Scientist: Our antibody Fv covers a surface of helices and loops on a barstar domain-containing protein, where acidic side chains lie beside exposed aromatic ones.

The target is: MTNHVIINGNHIHDISSFYEEINRVFMAEEDWKIGCSLDAFNDLLYGGFGILNKTEQPVLIWTAIEKSKEALGYDATKAYYQQKIDAGPVFNTSFFEHKLTELMEGKGQTYFDIVIEIIAGHPEISLELQP

The starting binder is: VH: QVQLQQSGPRLVRPSQTLSLTCAISGDFSSTRFVLYSWIRQSPSRGLEWLGRTDFPLSGDNDYAVSVKSRITVNPDTSRNQFTLQLNSVTPEDTALYYCARDSDDTFNPTFYYWGQGTLVTVSS VL: QSALTQPASVSGSPGQSITISCTGTSSDTGGGNYVTWYQQHPDKAPKVLLYYYDDHGSGVSSRFSGSKSGNTASLTISGLQAEDQADYHCSSFDSSGNVVFGGGTKLTVL

Computed backbone of the complex, before any changes:
Amino acid sequence: MTNHVIINGNHIHDISSFYEEINRVFMAEEDWKIGCSLDAFNDLLYGGFGILNKTEQPVLIWTAIEKSKEALGYDATKAYYQQKIDAGPVFNTSFFEHKLTELMEGKGQTYFDIVIEIIAGHPEISLELQP
Amino acid sequence: QVQLQQSGPRLVRPSQTLSLTCAISGDFSSTRFVLYSWIRQSPSRGLEWLGRTDFPLSGDNDYAVSVKSRITVNPDTSRNQFTLQLNSVTPEDTALYYCARDSDDTFNPTFYYWGQGTLVTVSS
Amino acid sequence: QSALTQPASVSGSPGQSITISCTGTSSDTGGGNYVTWYQQHPDKAPKVLLYYYDDHGSGVSSRFSGSKSGNTASLTISGLQAEDQADYHCSSFDSSGNVVFGGGTKLTVL
């Protein structure tokens, strides 16, 4: 199917390699890359550039999903929030402290869960998770 | 796309309150940290950050020292919007006012999304 | 103090490379790591070019690149084109977390 976009979960070991795989899959024909940010990922999914600019009713097929859940799981998410808290620049650290606490209490979302929620926010995109 | 649409009066008399609204449309995730700011631009001062609010948490607001005594930024999550109120304006508050959305996952202020700008003139 | 310093203007001919500097005076800029670059055409809002000193905003060509050395971040535009004529702003934050902008640089394409 020409509308299938395959994300190879075997390439995803951490947050950095997630964006490398996203760039490899979606941005192959572009002369630039998206940055490692959830806003950049969200913008990509609107389809104004990259492979989605050429794809009607895209179906994202994310393979090796259990590896990706682990790679973007609790440990990666905890480190991400801790890095935001420790970074010295004064963001609203109370937000990241709250999110870290929720995560450590088993109530919060992992980075994987957030990525899935972002994809779900684009109803024109179908998502298929595969082992 | 996330879009920021500004509204409010373009002429304000000295000593009155400048009040602007920024309406948010597009993707809106309750699980992501979101900061919204007001920024103004004038020939004499260039770009000047005024203040920010967290949305939807409505927790902490930060304001630039130069305006801290006169400024309030308020979220209105029920209408997907936030407002600027700047009290006791003078002609030196004449500027092009922008609302902007900060990135939710960088270590520095990165304003990816900007409103269209509102030129506010303070004059009698 | 913590003001970001940019040259007021810079010029170049089509096809050339130019560099715009942004210098902070404190460790609050993280050695230049926390600099964001914006491009602003007349009557338009600023658009992110680079953030975290060298990460690209959406749709930003590889002709735009960032670097840092000490407390200075630099924006380099290679293969200069007429549409690159614009104002360029850097931003970061001060020790209190307030956002700060440089004074801006007007780029003229000759």

Colleague: Every structure and binding outcome here is computed rather than measured. HC and LC mark the binder's heavy and light chains, each numbered sequentially, and unprefixed residues are the target's.

Scientist: Would HC R32->Y + HC F33->P + HC F107->P be worth keeping?

Colleague: No, predicted binding declines. Originally, HC R32 forms a salt bridge with D39, HC F33 lies against F95 and F96, and HC F107 against Q83, K84 and A87. The variant cannot be placed reliably, so its contacts are unknown.

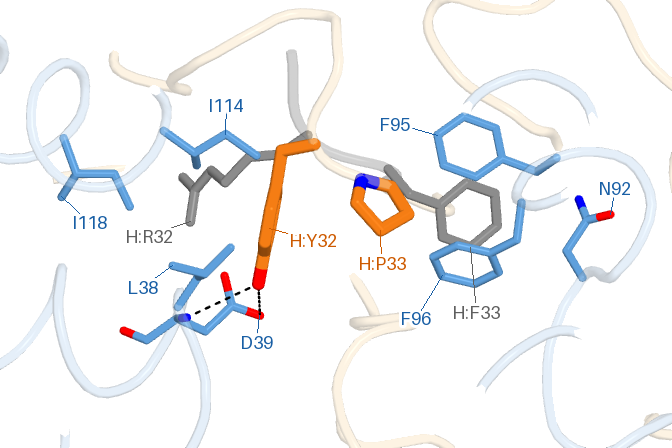
HC R32->Y + HC F33->P near D39 and F95, with old side chains gray, new ones orange and target residues blue. These views use one predicted model apiece and draw its polar contacts as dashes; a bond that most other predictions lack is treated as absent in the text.

Scientist: Is HC F33->S + HC T106->W + LC G97->M an improvement?

Colleague: No, it's a large predicted step backward, with no dependable pose. Serine removes the ring beside F95, and tryptophan adds bulk where the CDR-H3 backbone bonds to K84. Either might contribute.

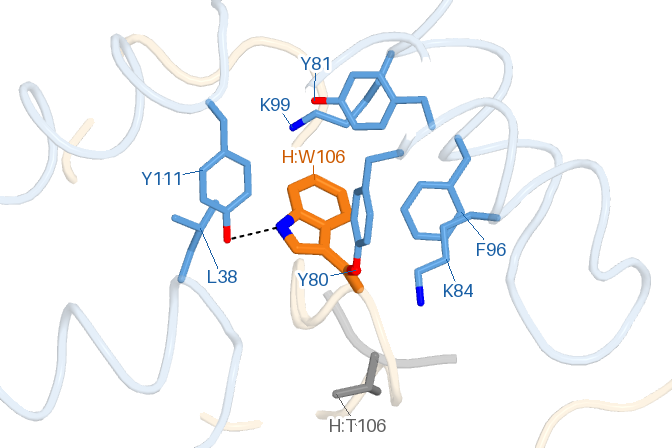
HC T106->W near Y80, K84 and F96.

Scientist: Does HC R32->Y + HC F33->P + HC Y112->N hurt binding?

Colleague: No, it's predicted to help, and this becomes the parent sequence. In CDR-H1, HC Y32 hydrogen-bonds to D39 and rests against L38 and I118, while HC P33 still meets F95 and F96. HC N112 adds a bond to D39, which the tyrosine only grazed. The first variant shares both CDR-H1 mutations, so the accompanying change matters.

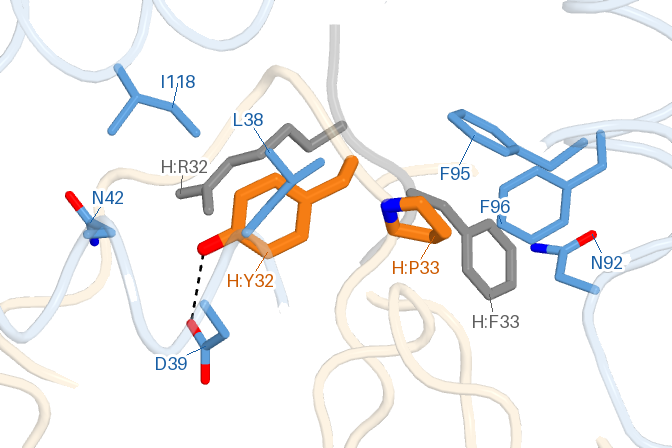
HC R32->Y + HC F33->P near L38, D39, F95 and I118.

Scientist: If we adopt HC Y32->F + HC P33->N + HC D60->N, is it worth keeping?

Colleague: No, modelled binding declines. Lacking the hydroxyl, HC F32 loses the D39 bond, and polar HC N33 loses F96, both plausible costs. HC position 60 brushes S94 either way.

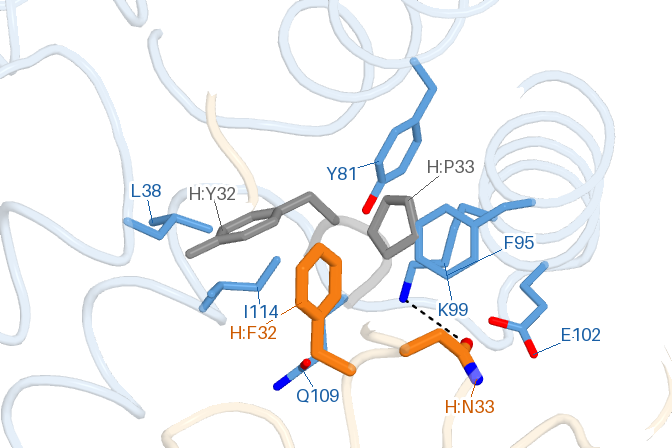
HC Y32->F + HC P33->N near L38 and F95, with the old binder laid onto the new pose.

Scientist: Does HC P33->A + HC F107->P + LC F93->H improve on the parent sequence?

Colleague: No, it's a predicted step backward. HC A33 keeps F95 and F96, but HC P107 trades the patch around K84 for F91, and LC H93 moves from F91 to V90. CDR-H3 hydrogen bonds also rearrange, leaving no single clear cause.

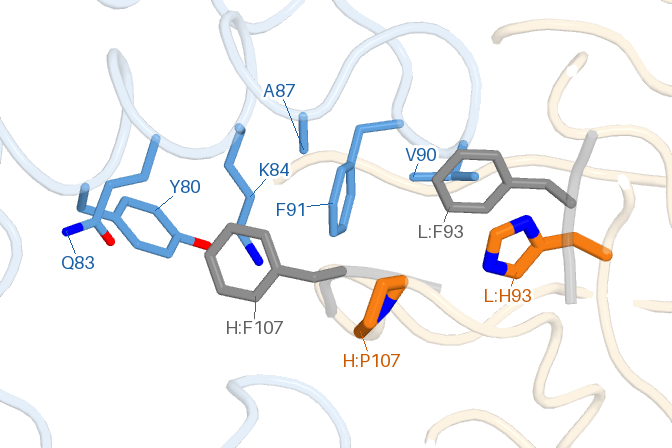
HC F107->P + LC F93->H near K84, V90 and F91.

Scientist: Does HC N112->S + LC Y53->V + LC D55->Y + LC F93->V hurt?

Colleague: Yes, computed binding suffers. HC S112, perhaps too short, loses the D39 bond. LC Y55 adds contact with C36, LC V93 meets V90 instead of F91, and LC position 53 has no lasting contact.

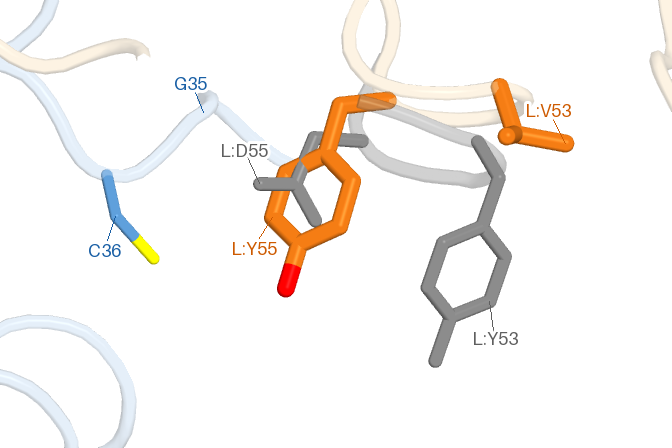
LC D55->Y + LC Y53->V, shown with G35 and C36.

Scientist: Would HC L57->F + HC N108->S + LC Y53->V be worth adopting?

Colleague: Yes, predicted binding improves, making this the parent sequence. In CDR-H2, HC F57 meets F95 as leucine did, possibly with better ring-to-ring packing. The other two new residues make no stable contact. Nearby, HC D105 gains a hydrogen bond to Y80 and a salt bridge with K84, so credit is hard to assign.

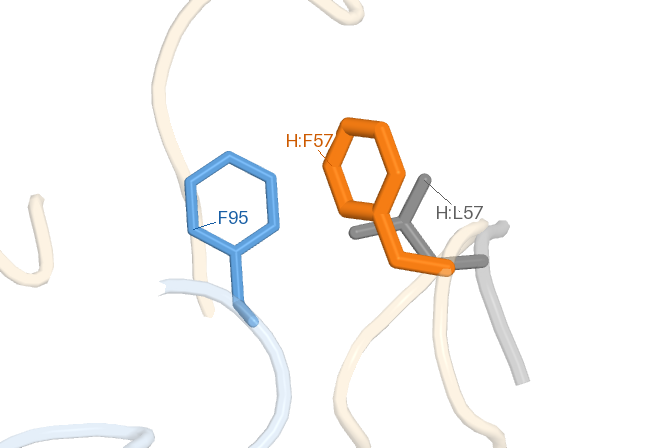
HC L57->F beside F95.

Scientist: Is HC L35->N + HC D104->H + HC N112->Y better?

Colleague: No, it's predicted to be far worse. Restoring HC Y112 removes a D39 bond, as serine did, and HC D105 loses its links to Y80 and K84. Those seem likelier costs than HC H104, which keeps the bond to the N92 backbone, or peripheral HC N35.

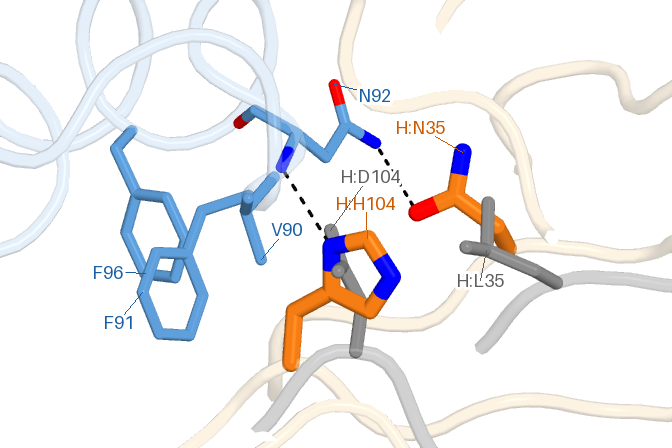
HC D104->H + HC L35->N near F91 and N92.

Scientist: Does HC Y32->R + HC P33->F + HC S103->G + HC F107->D hurt binding?

Colleague: Yes, badly in the prediction, and the pose shifts. HC R32 and HC D107 form salt bridges with D39 and K84, but glycine gives up packing against D39. HC D104 loses its N92 bond and approaches D39, where like charges probably repel.

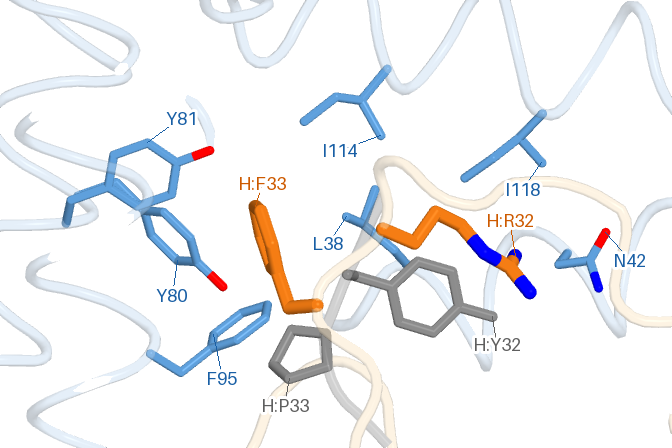
HC Y32->R + HC P33->F near F95, I114 and I118.

Scientist: Is HC Y32->S + HC D105->S + LC S58->F worth keeping?

Colleague: No, expected binding falls sharply. The small serines lose the tyrosine's hold on L38, D39 and I118 and the aspartate's side-chain bonds. LC F58 reaches W32, I34 and L44 in a shifted pose, apparently without compensating.

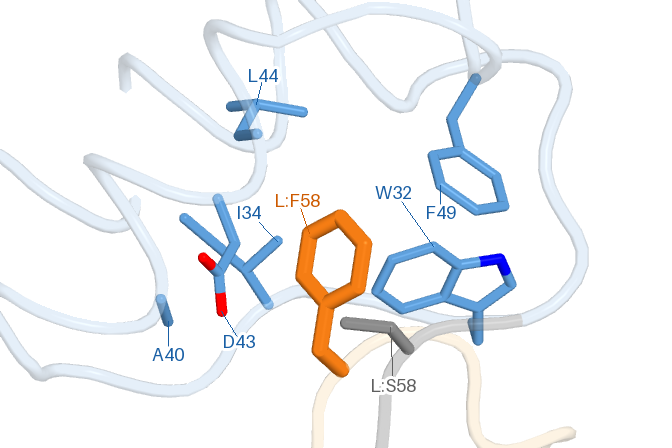
LC S58->F near W32, L44 and F49.

Scientist: Is HC P33->V + HC D105->W + LC D55->L an improvement?

Colleague: No, it's a major predicted setback, with no trustworthy pose. Bulky tryptophan may be unable to replace aspartate's bonds to Y80, K84 and the L38 backbone, though the residues facing F95 and G35 change too.

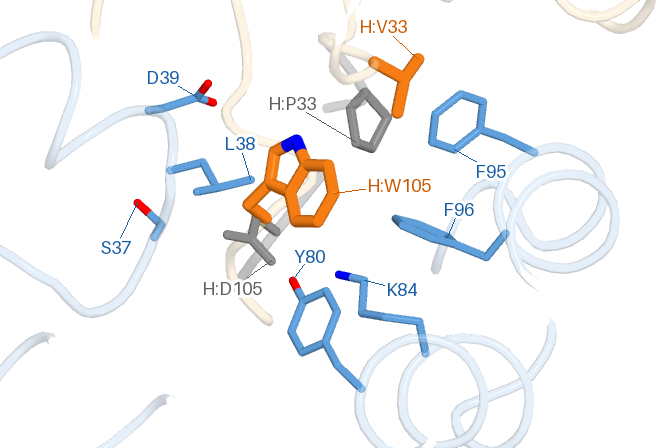
HC D105->W + HC P33->V near L38, K84 and F95.

Scientist: Does HC D27->P + HC S30->A + HC D60->A + LC F93->V do harm?

Colleague: Yes, modelled binding drops steeply. Hydrogen bonds from HC D27 to N42 and from HC D60 to S94 disappear, suggesting these outlying polar contacts matter. HC S30 had little contact to lose, and LC V93 retains V90.

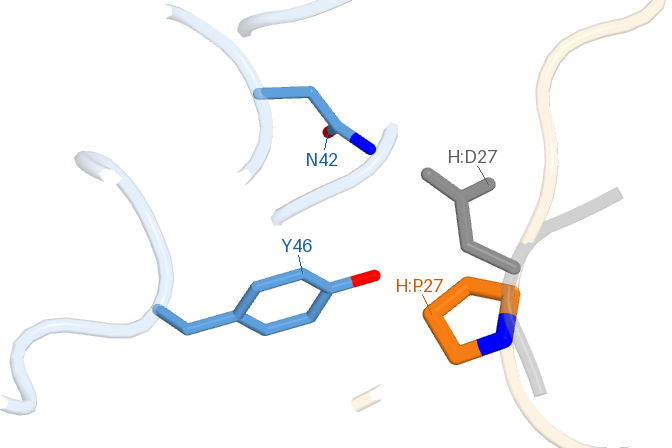
HC D27->P near N42 and Y46.

Scientist: Would you keep HC D54->P + HC D105->P + HC T106->M + LC G97->R?

Colleague: No, predicted binding declines greatly, and the placement is uncertain. The prolines remove carboxylates that bond to N92, Y80 and K84, and might also distort their loops.

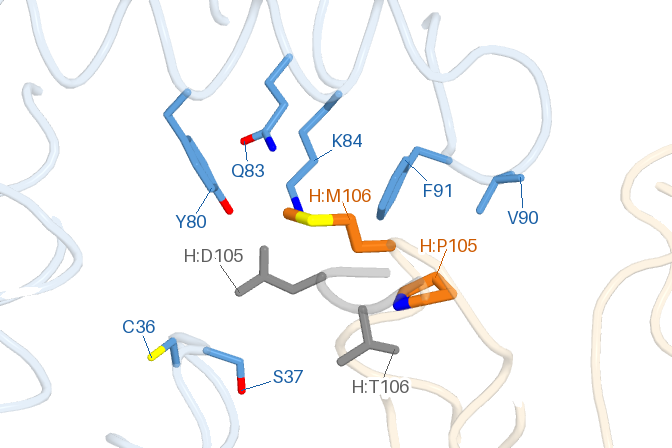
HC D105->P + HC T106->M near Y80 and K84, with the variant laid onto the earlier pose.

Scientist: Does HC S30->N + HC Y32->R + HC D54->Q beat the parent sequence?

Colleague: No, it's a computed step backward. HC R32 keeps none of tyrosine's contacts, and the longer HC Q54 loses the N92 bond. Both probably matter more than HC N30, at the fringe.

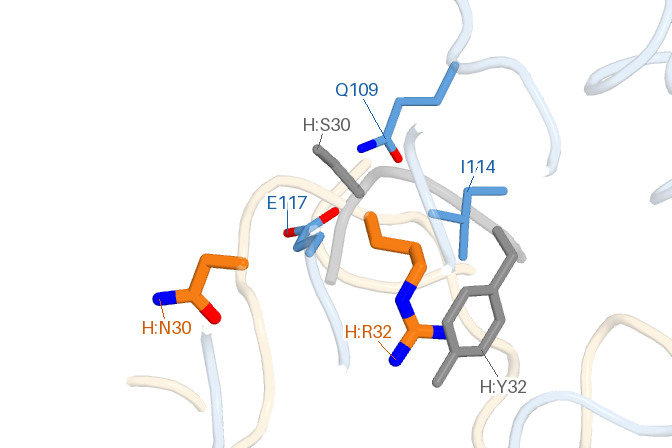
HC Y32->R + HC S30->N near I114 and E117, with the old binder laid onto the new pose.

Scientist: Does HC R101->K + HC S103->Y + HC Y113->K hurt?

Colleague: Yes, predicted binding is much weaker. HC K101 preserves the D39 salt bridge, and HC Y103 supplies a D43 bond as HC K113 loses one. HC D105 loses its K84 salt bridge, but the contacts don't fully explain so large a drop.

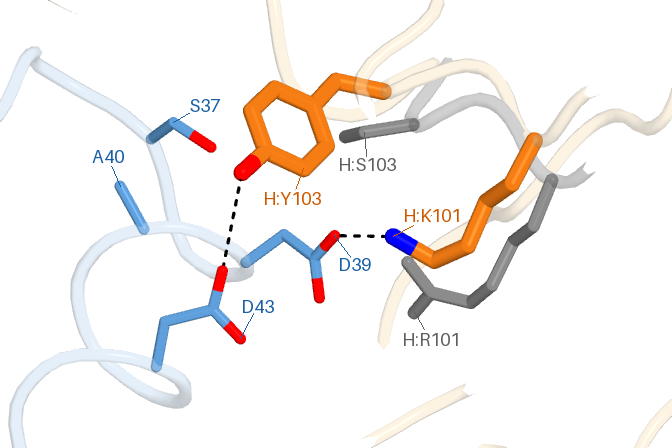
HC S103->Y + HC R101->K near D39 and D43.

Scientist: Would HC P56->Y + HC F107->P + LC D54->N + LC F93->V be worth keeping?

Colleague: Yes, predicted binding improves, so it becomes the parent sequence. The contacts don't say why: HC Y56 and LC N54 have no steady partner, while HC P107 and LC V93 loosen contact around V90 and F91. Those two also appear in losing variants, so a combination's outcome cannot be pinned on each member.

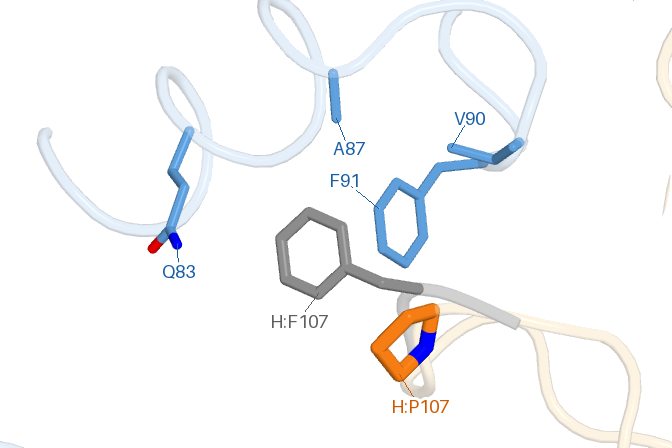
HC F107->P near V90 and F91.

Scientist: Is HC S30->R + HC D54->R + LC S95->G + LC G97->K an improvement?

Colleague: No, modelled binding weakens. HC R54 touches N92 without aspartate's hydrogen bond, a possible cost despite LC K97 settling against P89. The other two new residues make no lasting contact.

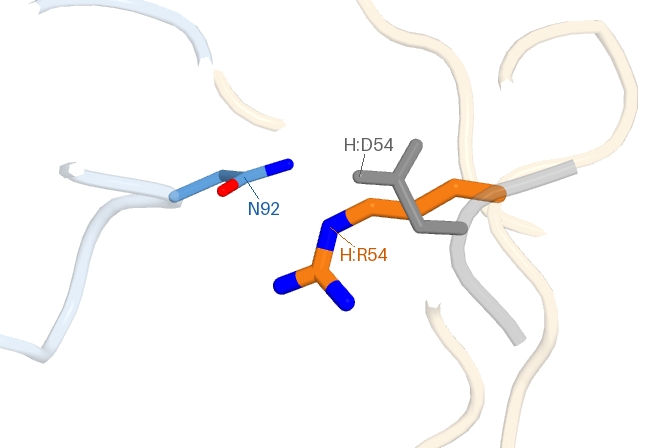
HC D54->R beside N92.

Scientist: Which design comes out best?

Colleague: The one carrying HC R32->Y + HC F33->P + HC P56->Y + HC L57->F + HC F107->P + HC N108->S + HC Y112->N + LC Y53->V + LC D54->N + LC F93->V. Its predicted binding is far better than the start's, with moderate confidence in the interface.

Its sequence is: VH: QVQLQQSGPRLVRPSQTLSLTCAISGDFSSTYPVLYSWIRQSPSRGLEWLGRTDFYFSGDNDYAVSVKSRITVNPDTSRNQFTLQLNSVTPEDTALYYCARDSDDTPSPTFNYWGQGTLVTVSS VL: QSALTQPASVSGSPGQSITISCTGTSSDTGGGNYVTWYQQHPDKAPKVLLYYVNDHGSGVSSRFSGSKSGNTASLTISGLQAEDQADYHCSSVDSSGNVVFGGGTKLTVL

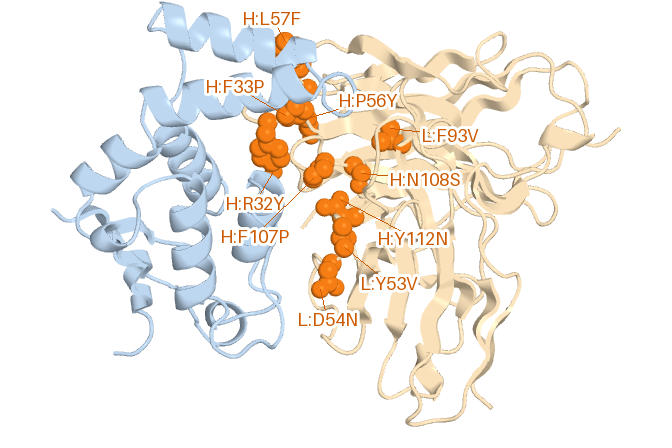
The final complex, with the target pale blue, the binder pale orange and side chains that differ from the start as orange spheres.

Scientist: So what does this target want from a binder?

Colleague: The predictions favor surrounding D39 with a positive charge at HC R101, a small serine at HC S103, and hydrogen-bond donors at HC N112 and HC Y32, whose ring also covers L38 and I118. Around F95, they favor nonpolar packing from compact HC P33 and aromatic HC F57. Short carboxylates suit the polar sites, with HC D54 and HC D104 at N92 and HC D105 at the L38 backbone, while HC Y113 offers D43 a hydroxyl.

Because the mutations come in groups, these preferences are inferences. Still, the predictions argue against stripping D39 of partners or replacing the bonding aspartates, even in exchange for new salt bridges or hydrophobic contact elsewhere.